# Side-chain changes in a minibinder against a diguanylate cyclase

The target is a diguanylate cyclase from Gammaproteobacteria.

Target sequence: KLAKAQLELTLANQALEKLSLFDSLTGLANRRHFDQTLDKAFKAAQRSKVPMTLIICDIDFFKLYNDHYGHQQGDDCLAQVAAAIGRCMRRPSDLACRYGGEEFTMVLPDTTLEGGWRVAENMRQAVLDKAIPHEKSKAADCVTLSLGVASYFGQIKTPEQLLKQADDALYQAKQKGRNRVELT

Starting binder sequence: DEERAALKQRFYELDHRFFLRYLNGEPPDEAEVEEMRRLAEKLPDDPIIVDAAEFMERVLAAQ

Backbone model:
Amino acid sequence: KLAKAQLELTLANQALEKLSLFDSLTGLANRRHFDQTLDKAFKAAQRSKVPMTLIICDIDFFKLYNDHYGHQQGDDCLAQVAAAIGRCMRRPSDLACRYGGEEFTMVLPDTTLEGGWRVAENMRQAVLDKAIPHEKSKAADCVTLSLGVASYFGQIKTPEQLLKQADDALYQAKQKGRNRVELT
Amino acid sequence: DEERAALKQRFYELDHRFFLRYLNGEPPDEAEVEEMRRLAEKLPDDPIIVDAAEFMERVLAAQ
């Protein structure tokens, strides 16, 4: 009686935790999980005097994709892109997240700008290699990703400043023609 | 200690600038490269710095 009820409570708590931390469509971390992880990683980097890197990326012309192919195919595209991104996360400490609609973020502890750039380029290429047709894209004939990379090395005081730097770099990637990685 | 932390901070700042110059097709700053070498010699047990210094040397050797 008691042991059975304890098992059922444990399983229910595990299911609730998944709903609170992970995106159901993609299986990646959700925004809440990302915010918690970024705060912890930034504080750890400050204390240990080590670098960390943040990547923000966006699927190029995704609204046009949904308008042309429909939202069900858009969801399939999101899942495929998320899977490609997830495979680029090599360490248990790395986190990939669906931050919003077609926007993804990655937290890379103990990582310099070069390391972050390599991961970002691997992600860009992995999505490109999926060769998912995108007849309405203005960047290519298939789905592409634009990415902004920012690294902390002791120069700023808050994780919000790092987010801003990565977001500014993403904006530059879009302005310079999309399907590219930009750094700050 | 604070001296070690300051050395690491300086190295990471130079490493960041080195990589940005490399990606932009700009020549390395020779004085900063030499400073990075001296800093890495003072920090031989830091794996991130060791890896970054090795990357720098591979890039320089390929030029």

All structures and outcomes here are model predictions, and experiments might show different effects on binding.

## p.Gln9Arg/p.His16Asn/p.Phe19Tyr/p.Ile48Ala

Against the starting design, the first incumbent, this variant is predicted to be very harmful. In the incumbent's helix 1, Gln9 and His16 hydrogen-bond to the backbone of target Phe153 and Thr184, respectively, while Phe19 lies against target Leu113, Glu114, Trp117 and Leu183. Binder Ile48, in helix 3, meets target Val50, Pro51 and Asp110. The variant cannot be placed reliably, and no single change can be blamed from this result.

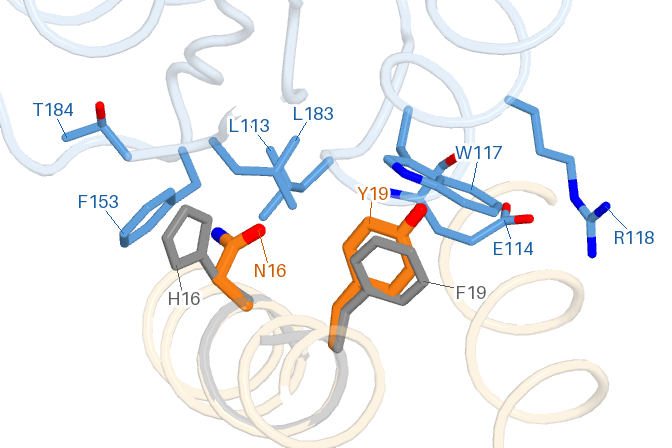
Binder changes p.Phe19Tyr/p.His16Asn laid onto the earlier pose near target Leu113, Trp117 and Thr184, with old side chains gray, new ones orange and target residues blue. Only one of the repeated predictions is pictured each time, with dashes for its possible hydrogen bonds; the description keeps to bonds found in a majority of the models.

## p.Lys8Phe/p.Tyr12Arg/p.Leu20Tyr/p.Leu23Phe

These helix 1 changes are predicted to be severely harmful together, and leave the binding mode uncertain. Phenylalanine cannot reproduce the hydrogen bond from binder Lys8 to the backbone of target Ser48, and arginine brings charge where Tyr12 meets target Pro51 and Phe153. Larger rings also replace two leucines that touch target Leu183. Any of these could contribute.

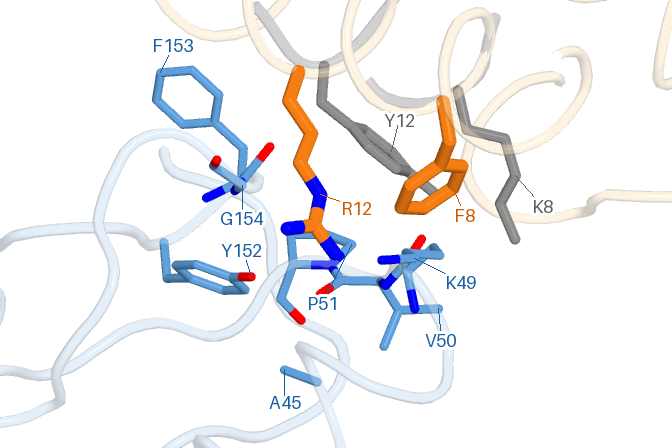
Binder changes p.Tyr12Arg/p.Lys8Phe laid onto the earlier pose near target Lys49, Pro51 and Phe153.

## p.Glu13His

Histidine at binder position 13 is predicted to be harmless, with no clear gain, so the incumbent stays. Both side chains rest against target Phe153 from helix 1, suggesting that this contact does not need a negative charge.

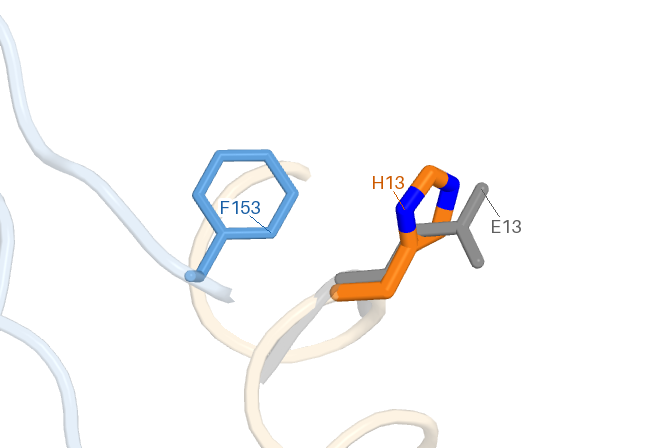
Binder change p.Glu13His beside target Phe153.

## p.Lys8Asp

Aspartate at binder position 8 is predicted to be highly harmful, and no dependable pose emerges. Lys8 bonds to the backbone of target Ser48 and lies along target Lys49. A short carboxylate has neither lysine's reach nor its ability to donate a hydrogen bond, which may explain the loss.

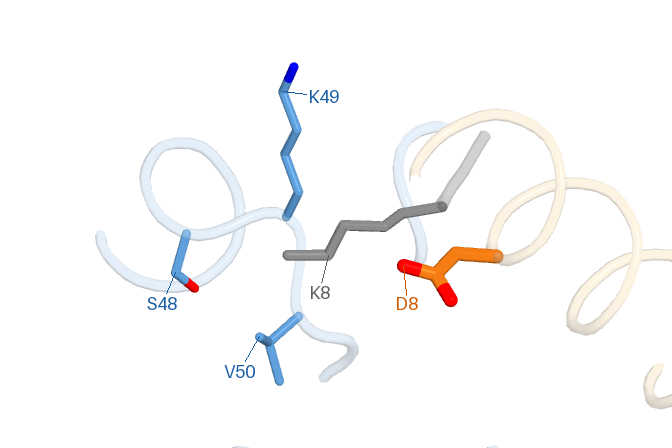
Binder change p.Lys8Asp near target Ser48, Lys49 and Val50.

## p.Tyr12His/p.Asp15Ala/p.Leu20Phe/p.Ile48Val

The combination is predicted to be very harmful. It shrinks binder residues 12 and 48, both next to target Pro51, enlarges residue 20 beside target Leu113 and Leu183, and removes an aspartate that only grazes target Thr112. Without a trustworthy pose, these effects cannot be separated.

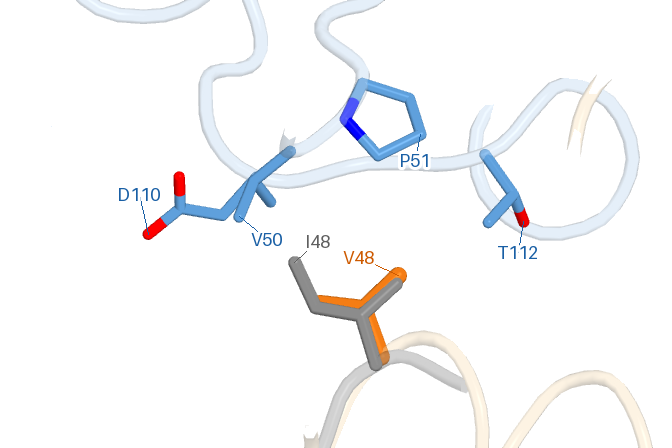
Binder change p.Ile48Val near target Val50, Pro51, Asp110 and Thr112.

## p.Tyr12Ile/p.His16Tyr/p.Leu23Asn/p.Ile48His

This set is predicted to be strongly harmful, with the binder's position unresolved. Binder residue 12 loses its ring, and a bulkier one replaces His16 beside target Leu113 and Phe153. Polar groups replace binder Leu23, which meets target Trp117 and Leu183, and Ile48. Poorer hydrophobic fit is a plausible cause.

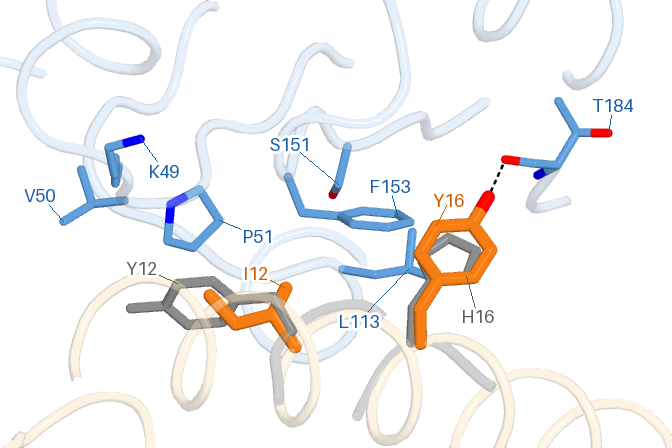
Binder changes p.His16Tyr/p.Tyr12Ile near target Pro51, Leu113, Phe153 and Thr184.

## p.Phe19Tyr

Alone, tyrosine at binder position 19 is predicted to be very harmful. It adds only a hydroxyl, yet the complex is no longer modelled convincingly. The space among target Leu113, Glu114, Trp117 and Leu183 may fit phenylalanine too closely to admit a polar extension. This change could account for the first variant's result, although its companions may also matter.

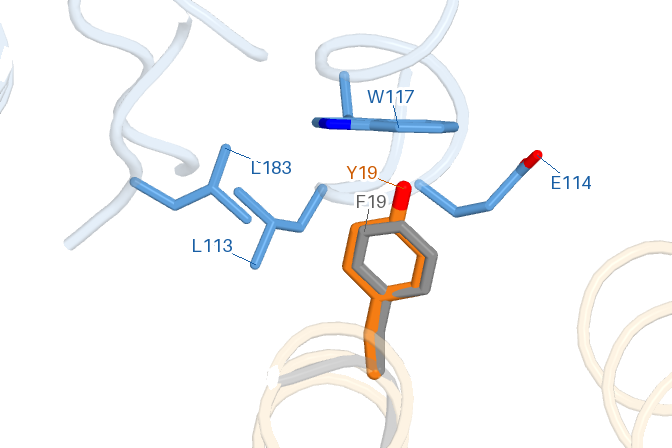
Binder change p.Phe19Tyr laid onto the earlier pose among target Leu113, Glu114, Trp117 and Leu183.

## p.Lys8Leu/p.Glu13Arg/p.Phe19Ile/p.Phe55Ile

Jointly, these changes are predicted to be severely harmful, and yield no credible pose. Binder residue 8 loses its hydrogen-bonding amine, residue 13 reverses charge, and branched aliphatic groups replace the rings of Phe19 and Phe55, the latter meeting target Glu114 from helix 3. Positions 8 and 19, already sensitive to single changes, are the likeliest causes.

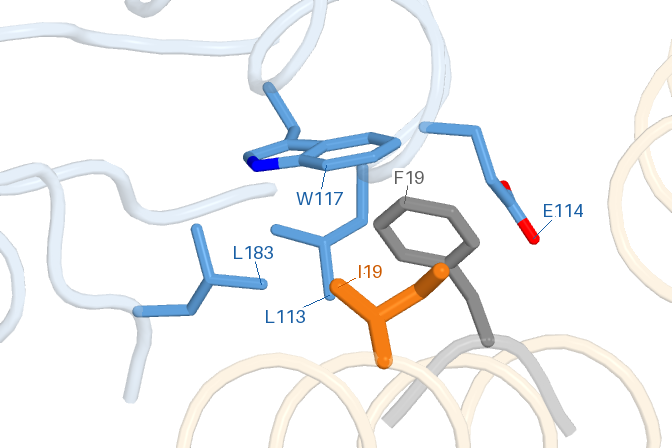
Binder change p.Phe19Ile among target Leu113, Glu114, Trp117 and Leu183.

## p.Phe19Met

Methionine at binder position 19 is predicted to be highly harmful, leaving the placement in doubt. Since it is nonpolar, hydrophobicity alone appears insufficient. Taken with the tyrosine result, this suggests that the patch around target Leu113 and Trp117 favors a flat, unsubstituted ring.

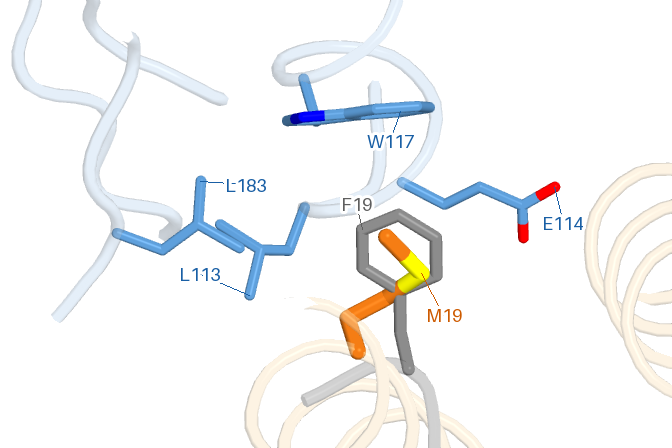
Binder change p.Phe19Met among target Leu113, Glu114, Trp117 and Leu183.

## p.Lys8Glu

With glutamate at binder position 8, the effect is predicted to be very harmful, and the pose is unreliable. Extra length relative to aspartate does not help, nor does possible attraction to target Lys49. Every replacement so far lacks a side-chain donor for the backbone of target Ser48, a likely common cause.

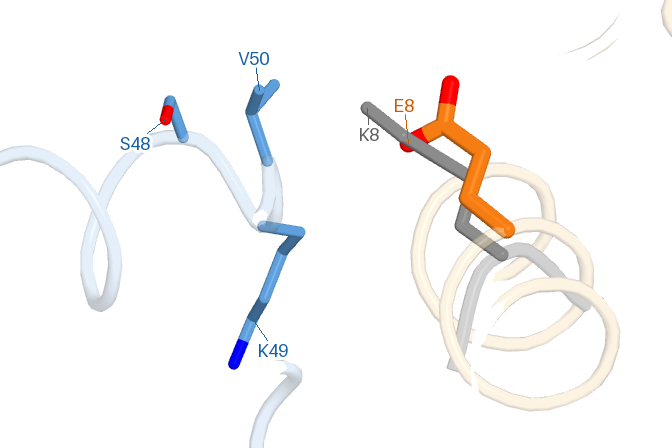
Binder change p.Lys8Glu near target Ser48, Lys49 and Val50.

## p.Tyr12Glu

Glutamate in place of binder Tyr12 is predicted to be strongly harmful, and no clear binding mode remains. Target Pro51 and Phe153 offer nonpolar surfaces that suit a ring but would poorly compensate a carboxylate for losing water.

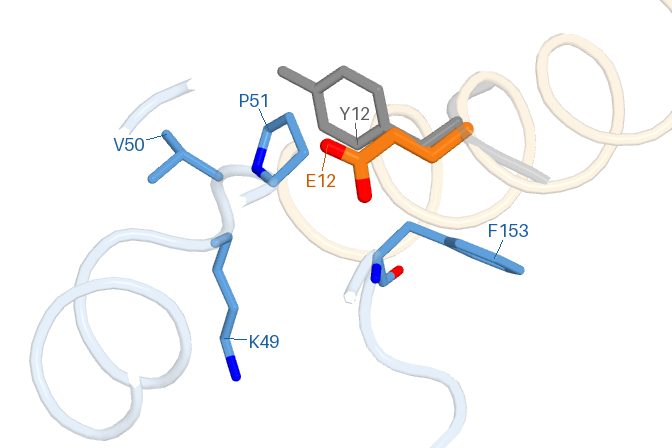
Binder change p.Tyr12Glu laid onto the earlier pose near target Pro51 and Phe153.

## p.Ala5Asp

Aspartate at binder position 5 is predicted to be helpful, and the variant becomes the incumbent. Old and new residues both touch target Lys49 from early in helix 1, so the contacts alone do not explain the gain. Attraction between opposite charges is plausible, although no salt bridge is seen.

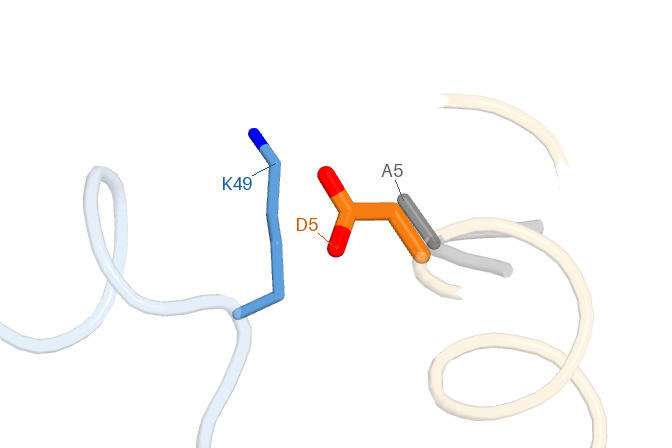
Binder change p.Ala5Asp beside target Lys49.

## p.Gln9Arg

Added to the Asp5 incumbent, arginine at binder position 9 is predicted to be harmless but no better, and is not retained. The backbone hydrogen bond moves from target Phe153 to Gly154, and contact with Gly154 persists. One bond apparently substitutes for the other.

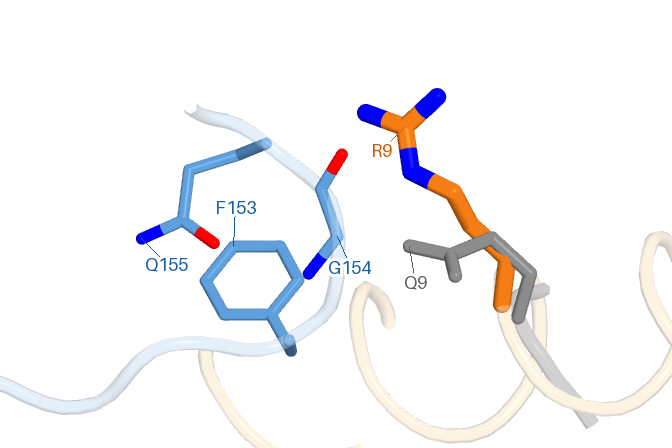
Binder change p.Gln9Arg near target Phe153, Gly154 and Gln155.

## p.Gln9Leu/p.Tyr12Phe/p.Leu23Met/p.Ile48Leu

This group is predicted to be helpful, and joins Asp5 in a new incumbent. Binder Leu9 gives up the backbone hydrogen bond and lies against target Lys49 instead. Phe12 keeps a ring on target Pro51 and also reaches Thr112, while Met23 preserves the contacts with target Trp117 and Leu183. Binder Leu48 trades target Val50 for Thr112, retaining Pro51 and Asp110, and the unchanged Leu20 gains target Thr184. Better nonpolar packing may be responsible, but no individual change can be credited.

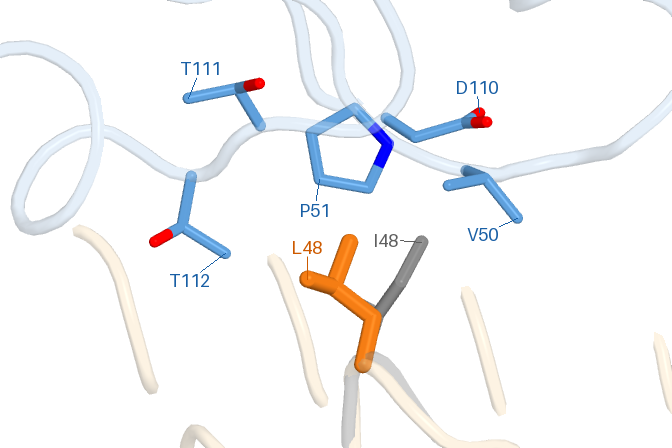
Binder change p.Ile48Leu near target Val50, Pro51, Asp110 and Thr112.

## p.Leu9Asn/p.Glu13Ile/p.Leu20Val/p.Phe55Asn

Relative to that incumbent, the variant is predicted to be very harmful and is discarded. Binder Asn9 finds no lasting partner, while the shorter Val20 loses target Leu183 and only brushes Leu113 and Thr184. Binder Ile13 and Asn55 still meet target Phe153 and Glu114, respectively. Lost packing at positions 9 and 20 is a reasonable explanation, though neither change is isolated.

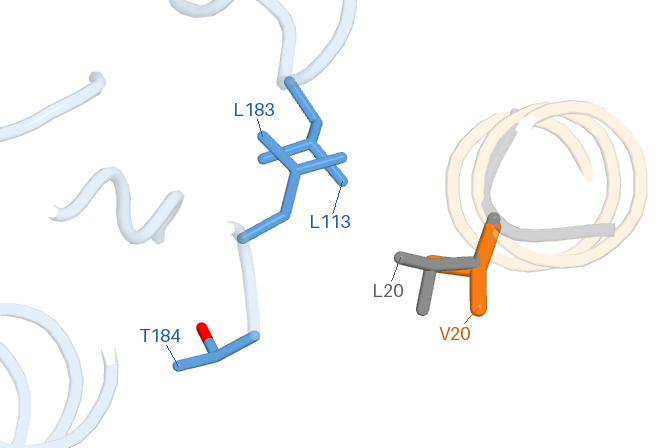
Binder change p.Leu20Val near target Leu113, Leu183 and Thr184.

## The final design and the target's preferences

The best design carries p.Ala5Asp/p.Gln9Leu/p.Tyr12Phe/p.Leu23Met/p.Ile48Leu. It is predicted to be much better than the start, with a confidently modelled interface.

Final binder sequence: DEERDALKLRFFELDHRFFLRYMNGEPPDEAEVEEMRRLAEKLPDDPLIVDAAEFMERVLAAQ

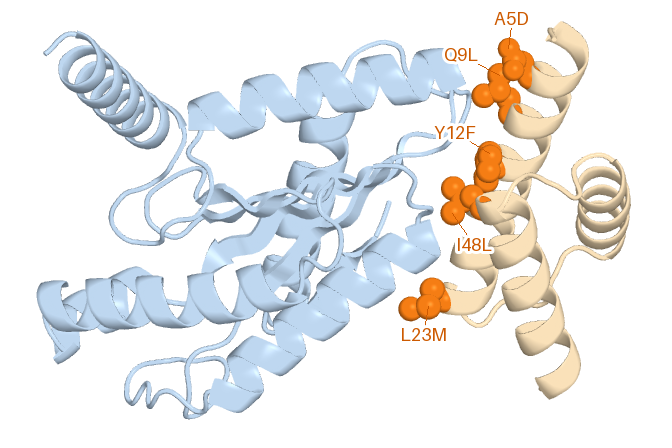
The whole final complex, with the target pale blue, the binder pale orange and side chains differing from the start as orange spheres.

The predictions favor an interface carried mainly by binder helix 1. Its clearest requirements are phenylalanine at position 19, against target Leu113, Glu114, Trp117 and Leu183, and lysine at position 8, bonding to the backbone of target Ser48. They also favor aspartate at position 5 near target Lys49 and phenylalanine or tyrosine at position 12 over target Pro51.

Supported only by grouped changes are leucine at binder positions 9, 20 and 48, methionine or leucine at 23, and retention of His16 and Phe55. Position 13 tolerates histidine, and position 9 does not appear to need a hydrogen bond.

The predictions argue against an acid at binder position 8 or 12, against even conservative replacement of Phe19 and, less certainly, against shortening the nonpolar side chains that cover target Pro51 and Leu183.